Substitutions at a nanobody interface with an ArnR1-like winged helix domain

A leucine on one strand of the target lies at the centre of this site, met by several side chains of the starting nanobody (VHH). The target is a bacterial ArnR1-like winged helix-turn-helix domain-containing protein. Every structure and every judgement of binding here comes from computation, and none from experiment.

Target sequence: MPCISSDGSLSAAAKKVMAAMENPIALEAVSASSGLPLYQIRSSVRELVEAGLVAVLGDHYVITEEGRRKLAEQR

Starting nanobody: QVKLQESGGGLVQPGGSLRLSCASSVPVSSLKTTGWYRQAPGKQRELVAGILRNGEKIYADSVKGRFTISRDDAKNTVFLQMNSLTTEDTAVYYCNAVLREGGYLGDYWGQGTQVTVSS

Predicted structure:
């Protein structure tokens, strides 16, 4: 199941990954804190970066303002 | 190929200011992100500040309120204004850029510029 549905809703995995990225973080640390394997995180993050919900800065990743807004809407 | 050239480093007293520049060989408006990392001797490289294509800015907690990142599209240059410097800011500062190249994200780094804060 993709991280972002056609109606714009976020999967549980996407929410978990984004919640770990409030401050810039390396994907290995996201893997450690979330319990998700790194290859799944890399796939999820690619979708989130393409959607503008996460930004890549060198080797660190961080939730964008749009990502925070989207995450808040999922209540 | 993206080439990045840092300048503006040097020796400065505590409380002083420096402005770093990162000139890009491609339009900075085309870069997905640009930013600054730093590395002190014996430490891991750490993110200092970043700016997204849409203008959103990201700062490490240790520099918030003291450093300002900005981008000048006409000059193809990203700047880091560093105020209220302390000895803890001593490091080599690297410019970084991420560019979408077809289906991939390319990751590019400058050679670095030394900033030394010492009385």
């Amino acid at each position: 199941m993709p991280c972002i549905s056609s109606d714009g809703s976020l999967s549980a995995a996407a929410k978990k990954v984004m919640a770990a990225m409030e401050n810039p973080i390396a994907l290995e640390a996201v893997s450690a804190s979330s319990g998700l394997p790194l290859y799944q995180i890399r796939s999820s993050v690619r979708e989130l970066v393409e959607a503008g919900l996460v930004a890549v800065l060198g080797d660190h990743y961080v939730i964008t303002e749009e990502g925070r807004r989207k995450l808040a809407e999922q209540r | 190929q993206v080439k990045l050239q840092e300048s503006g480093g040097g020796l400065v007293q505590p409380g002083g200011s420096l402005r770093l520049s990162c000139a890009s060989s491609v339009p900075v408006s085309s870069l997905k992100t640009t930013g600054w990392y730093r590395q002190a001797p014996g430490k891991q490289r750490e993110l200092v500040a970043g700016i997204l294509r849409n203008g959103e800015k990201i700062y490490a907690d240790s520099v918030k309120g003291r450093f300002t990142i900005s981008r000048d599209d006409a000059k193809n240059t990203v700047f880091l204004q560093m105020n209220s410097l302390t000895t803890e800011d001593t490091a080599v500062y690297y410019c970084n850029a991420v560019l979408r190249e077809g289906g991939y994200l390319g990751d590019y780094w400058g050679q670095g510029t030394q900033v030394t804060v010492s009385s």

Numbering runs sequentially along each chain, without an antibody scheme. The central leucine, target Leu57, contacts binder Thr33, Tyr37, Leu47 and Ile58. Target Ala55, Val56 and Val62 extend this nonpolar strand surface, while Gly58 and Asp59 form an adjoining turn. The target's helices contribute the charged residues Glu50, Glu65 and Arg68. Each variant is made by substituting binder residues in the best design so far and is compared with that design.

1. Thr34→Ile + Asp107→Tyr alters a CDR1 residue that grazes target Leu57 and a CDR3 residue that grazes target Gly58. The variant is inferior by the score, and the starting design is kept. The complex cannot be modelled with confidence, so contacts cannot show which larger side chain is responsible.

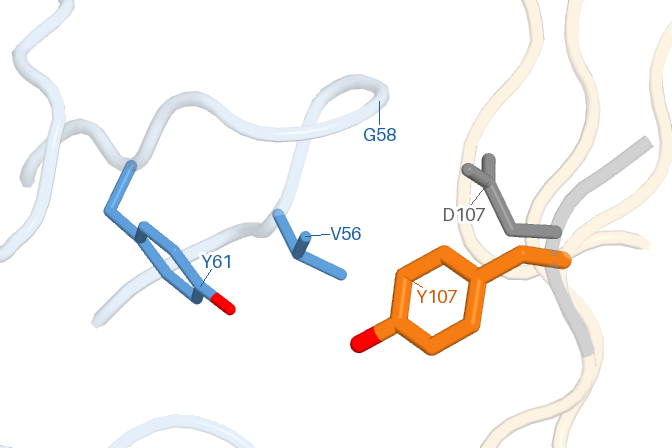
Binder Asp107→Tyr is shown with the old side chain in gray, the new one in orange, and target Val56, Gly58 and Tyr61 in blue. Here and below, any dashes link polar atoms that lie close in one sampled model; the discussion ignores those that don't recur across predictions.

2. Lys32→Glu reverses the charge of a CDR1 residue in marginal contact with target Val49. Predicted affinity increases, and the substitution is carried forward. Glu32 has no persistent partner, but binder Leu105 now rests on target Val56, while binder Tyr37 and Glu56 lose some packing. The benefit may therefore be indirect, through a shift in how the loops sit.

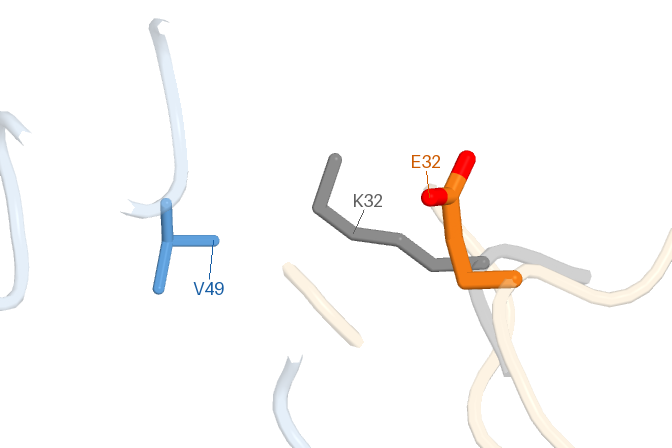
Binder Lys32→Glu is shown with target Val49.

3. Val98→Gln puts a polar amide at a CDR3 position that lightly touches target Val56 and Gly58. Predicted binding is reduced, so valine stays. Gln98 does pack against target Val56, and other packing appears, although binder Tyr37 loses its packing with target His60. The cost of burying an amide against a nonpolar side chain may outweigh the added contact.

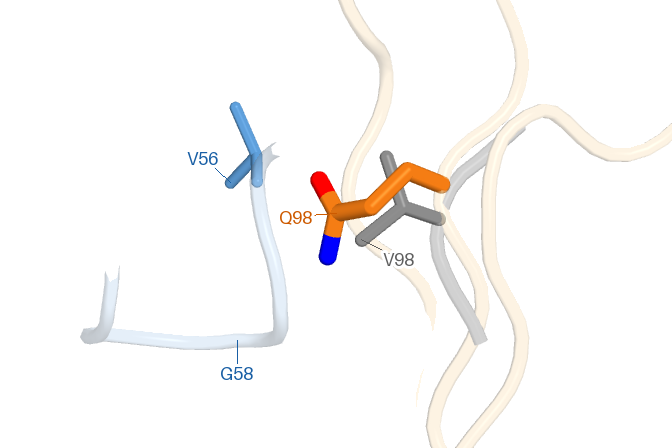
Binder Val98→Gln appears beside target Val56 and Gly58.

4. Glu56→Lys replaces a CDR2 residue that forms a salt bridge with target Arg68 and a hydrogen bond to the backbone of target Glu65, whose like charge lies close by. The reversal is computed to be unfavorable and is dropped. Lys56 makes neither bond and brings a positive charge near target Arg68, suggesting that this arginine matters more here than the neighbouring glutamate.

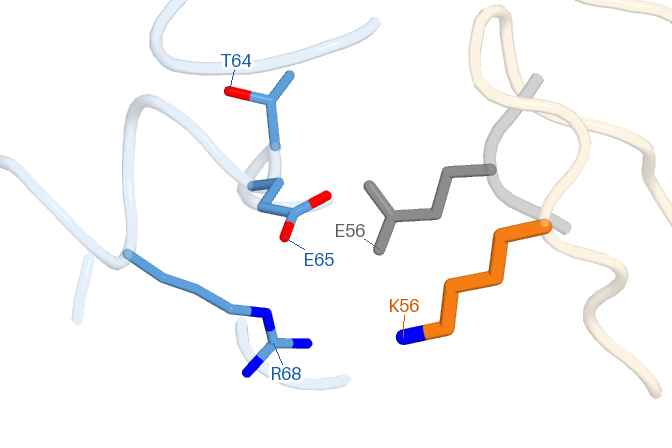
Binder Glu56→Lys is drawn with target Thr64, Glu65 and Arg68.

5. Thr34→Ala + Asn54→Ser shortens residues in CDR1 and CDR2 that only brush target Leu57 and Glu65, respectively. The pair is predicted to strengthen binding, and both substitutions are retained. Ala34 still brushes target Leu57, Ser54 has no lasting contact, and binder Glu56 regains packing against target Glu65. Smaller side chains may let their neighbours settle, but neither can be credited alone.

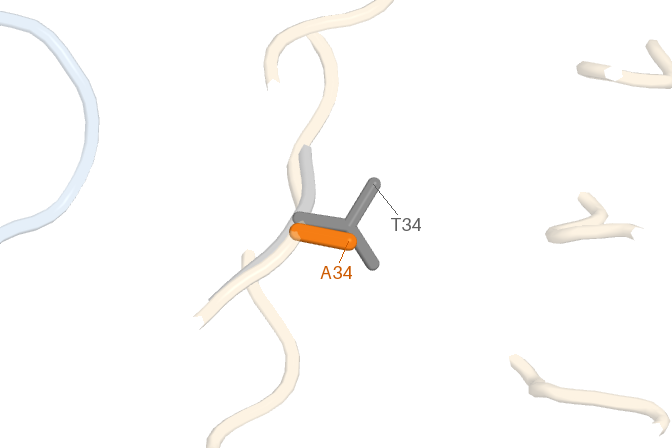
Binder Thr34→Ala is shown with no target residue near enough to draw.

6. Val98→Ile + Leu105→Ala changes two CDR3 residues that both lie against target Val56. Predicted affinity decreases sharply, and neither substitution is kept. Ile98 maintains the contact, whereas Ala105 no longer reaches the target. Lost nonpolar cover over target Val56 is a plausible cause, though the extra bulk of isoleucine could contribute.

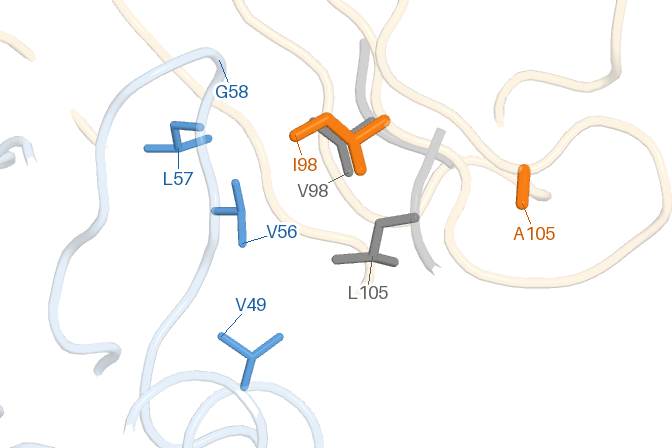
Binder Val98→Ile + Leu105→Ala is shown with target Val49, Val56, Leu57 and Gly58.

7. Val28→Thr introduces a hydroxyl at a CDR1 position with no regular target contact. Predicted binding is essentially unchanged, and valine remains. Thr28 also stays clear of the target, which probably explains why a side chain of similar shape makes little difference.

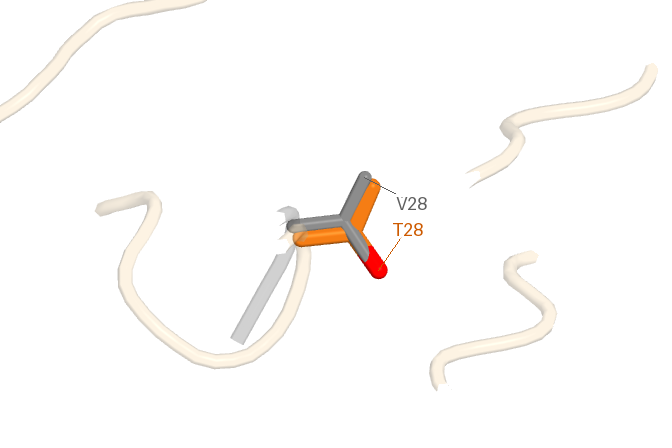
Binder Val28→Thr appears with no target residue in drawing range.

8. Val98→Asp + Leu105→Gln makes both CDR3 side chains that rest on target Val56 polar. By the score this variant is far inferior, and it is discarded. Asp98 scarcely reaches target Val56, Gln105 disengages, and the salt bridge from binder Arg100 to target Glu50 disappears. A carboxylate and an amide are presumably poor partners for a valine, which offers no side-chain hydrogen bonds to replace those with water.

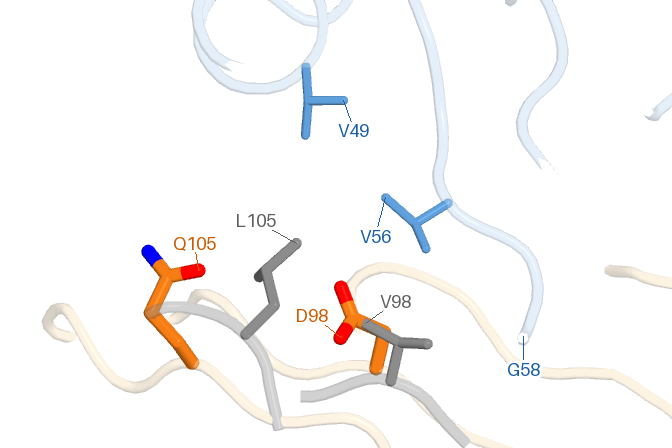
Binder Val98→Asp + Leu105→Gln is drawn with target Val49, Val56 and Gly58.

9. Leu105→Gly removes one of those side chains from target Val56 and leaves binder Val98 intact. The substitution is predicted to weaken binding, so leucine is retained. Gly105 makes no stable contact, and binder Arg100 again loses its salt bridge with target Glu50. This isolates a contribution from Leu105, which probably supplies packing and may steady the loop better than flexible glycine.

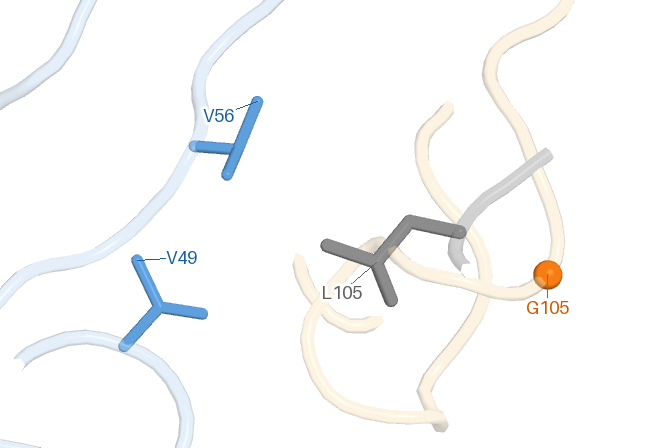
Binder Leu105→Gly appears with target Val49 and Val56.

10. Asn96→Tyr + Val98→Ala enlarges a CDR3 residue hydrogen-bonded to the backbone of target Gly58 and trims one packed against target Val56. The combination is computed to be unfavorable and is set aside. Tyr96 keeps a bond to that backbone and lies against target Leu57 and Gly58, but Ala98 loses contact. The new aromatic packing may fail to repay the loss at target Val56, although the two effects are not separated.

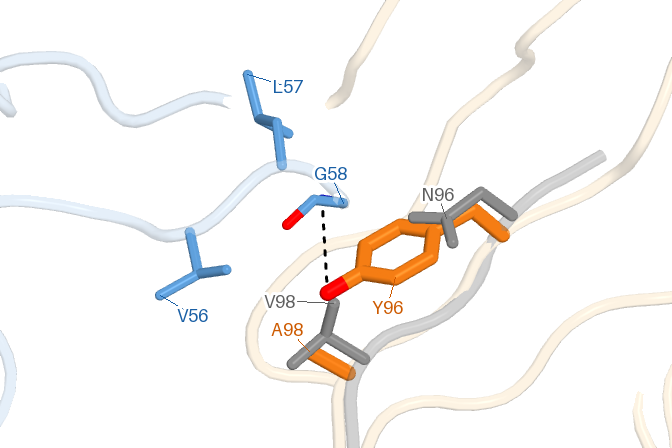
Binder Asn96→Tyr + Val98→Ala is shown with target Val56, Leu57 and Gly58.

11. Ala34→Thr + Glu101→Asp restores threonine where alanine skims target Leu57 and shortens a CDR3 residue with no consistent partner. Predicted affinity decreases, leaving the best design so far as it was. Thr34 skims the same leucine and Asp101 remains unengaged, so the contacts do not explain the result.

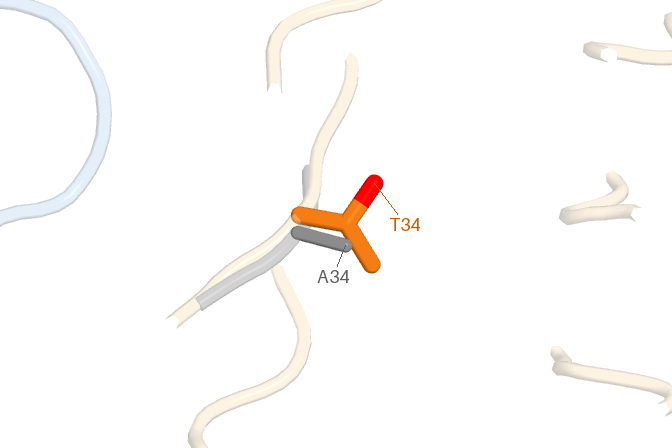
Binder Ala34→Thr is drawn alone because no target residue is close enough.

12. Asp107→Asn neutralizes a CDR3 carboxylate that sits near the like charge of target Asp59. Predicted binding is improved, making this the best design so far. Asn107 hydrogen-bonds to the backbone of target Gly58, and binder Trp109 gains packing against target Asp59, while binder Glu56 loses its packing with target Glu65. The amide probably both relieves repulsion and provides a hydrogen-bond donor, with little change in size.

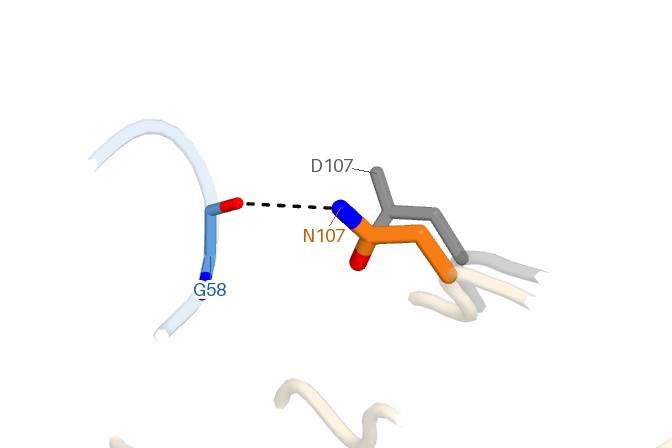
Binder Asp107→Asn is shown beside target Gly58.

13. Asn96→His + Asn107→Ser replaces both asparagines that bond to the backbone of target Gly58. The result is inferior by the score, and both asparagines stay. His96 preserves its bond and adds packing, but Ser107 loses contact and binder Trp109 no longer packs against target Asp59. Serine may be too short to reach the turn, though a cost from histidine cannot be excluded.

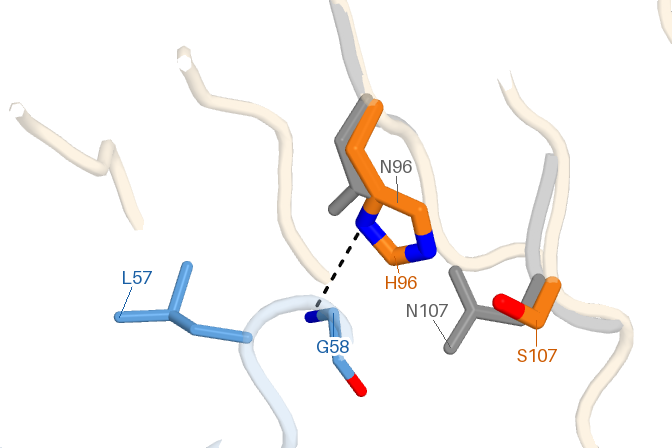
Binder Asn96→His + Asn107→Ser appears with target Leu57 and Gly58.

14. Leu52→Tyr places an aromatic ring at a CDR2 position that rests against target Ala55. Predicted binding is greatly reduced, and the variant is dropped. Tyr52 lies against target Val62 instead, and binder Ile58 loses its contact with that valine. The ring seems too large for the leucine's place and may displace its neighbour.

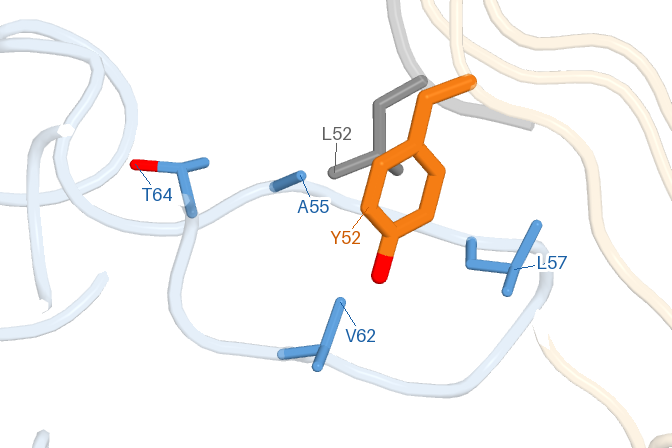
Binder Leu52→Tyr is drawn with target Ala55, Leu57, Val62 and Thr64.

15. Asn96→Thr exchanges an amide bonded to the backbone of target Gly58 for a small branched side chain. Predicted affinity stays about level, and asparagine is kept. Thr96 packs against target Gly58 without the hydrogen bond, suggesting that the bond contributes little or that packing can replace it.

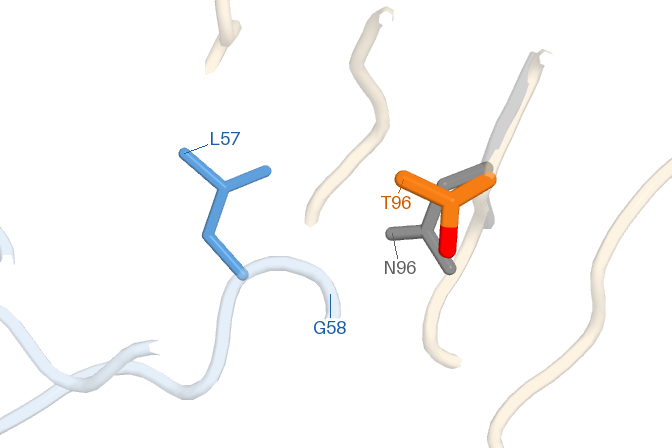
Binder Asn96→Thr is shown with target Leu57 and Gly58.

16. Leu52→Phe returns to the contact with target Ala55, using a ring without a hydroxyl. This substitution is computed to be unfavorable and is not adopted. Phe52 touches target Ala55, Val62 and Thr64, but binder Ile58 trades target Pro24 and Val62 for Leu57, and binder Thr33 loses its packing with that leucine. As with tyrosine, though at a smaller cost, aromatic bulk appears to disturb the surrounding fit.

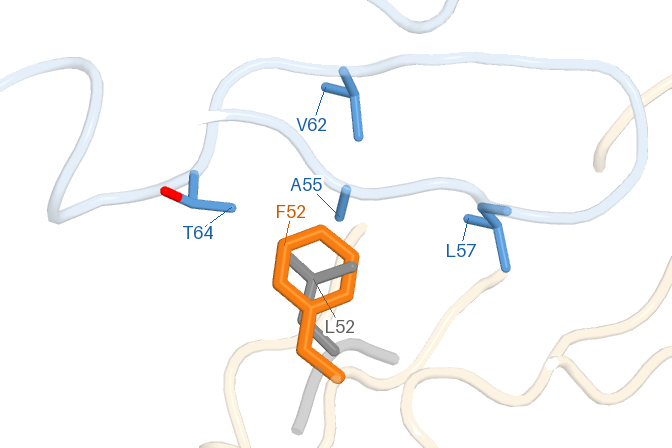
Binder Leu52→Phe appears with target Ala55, Leu57, Val62 and Thr64.

17. Thr33→Leu changes a CDR1 residue that hydrogen-bonds to the backbone of target Val56 and packs against both Val56 and Leu57. Predicted affinity decreases steeply, so threonine remains. No reliable binding arrangement emerges, leaving the new contacts unknown. Leucine lacks a hydroxyl and needs more room, and either difference could disrupt a close fit to the strand.

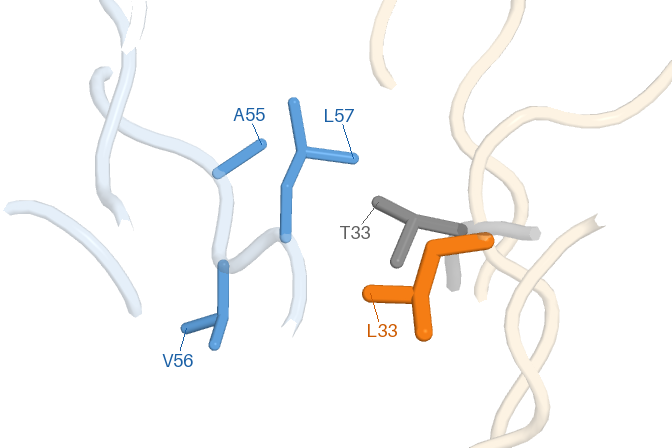
Binder Thr33→Leu is drawn with target Ala55, Val56 and Leu57.

18. Gly50→Leu adds a side chain at a CDR2 position that only just meets target Leu57. It is predicted to weaken binding substantially and is rejected. Leu50 packs against target Leu57 and Val62, but binder Leu105 loses target Val56 and binder Trp109 loses target Asp59. Glycine probably leaves room for the target, so filling that space may shift the binder and open contacts elsewhere.

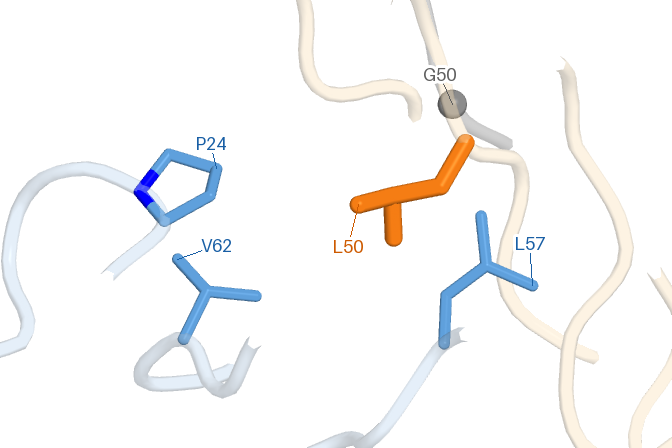
Binder Gly50→Leu is shown with target Pro24, Leu57 and Val62.

The best design overall is variant 12, which carries Lys32→Glu + Thr34→Ala + Asn54→Ser + Asp107→Asn. It is far superior to the starting design by the score, and its interface is predicted with confidence.

Final nanobody: QVKLQESGGGLVQPGGSLRLSCASSVPVSSLETAGWYRQAPGKQRELVAGILRSGEKIYADSVKGRFTISRDDAKNTVFLQMNSLTTEDTAVYYCNAVLREGGYLGNYWGQGTQVTVSS

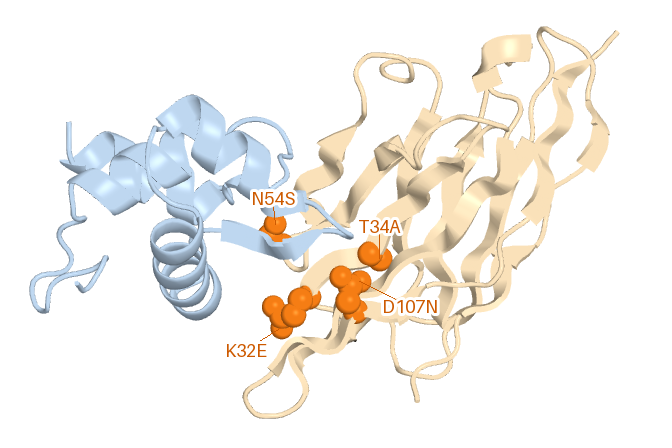
The whole final complex is shown with the target in pale blue, the binder in pale orange, and side chains that differ from the start as orange spheres.

The predictions favor a binder that covers the target's strands with modestly sized side chains and hydrogen-bonds to the exposed backbone. Binder Thr33 does both at target Val56, where the aliphatic Val98 and Leu105 of CDR3 add cover. Binder Leu52 suits target Ala55, and Gly50 appears to provide clearance. Binder Tyr37 bonds to the backbone of target Leu57 and Asp59, Leu47 and Ile58 together cover target Pro24, Leu57 and Val62, and Trp109 lies on the turn, although none of these four is varied.

At the polar margins, the predictions favor an acid at binder position 56, facing target Arg68, and a neutral amide at position 107, near target Gly58 and Asp59. That aspartate also forms a salt bridge with binder Arg45 in the final model. Binder position 96 accepts asparagine or threonine, while Glu32 and the pair Ala34 and Ser54 are favored despite little direct contact. The predictions argue against leucine at binder positions 33 and 50, aromatic rings at 52, polar or truncated replacements over target Val56, and like charges beside target Arg68 or Asp59. On this surface, extra packing from a larger side chain tends to be disfavored when existing contacts are lost with it.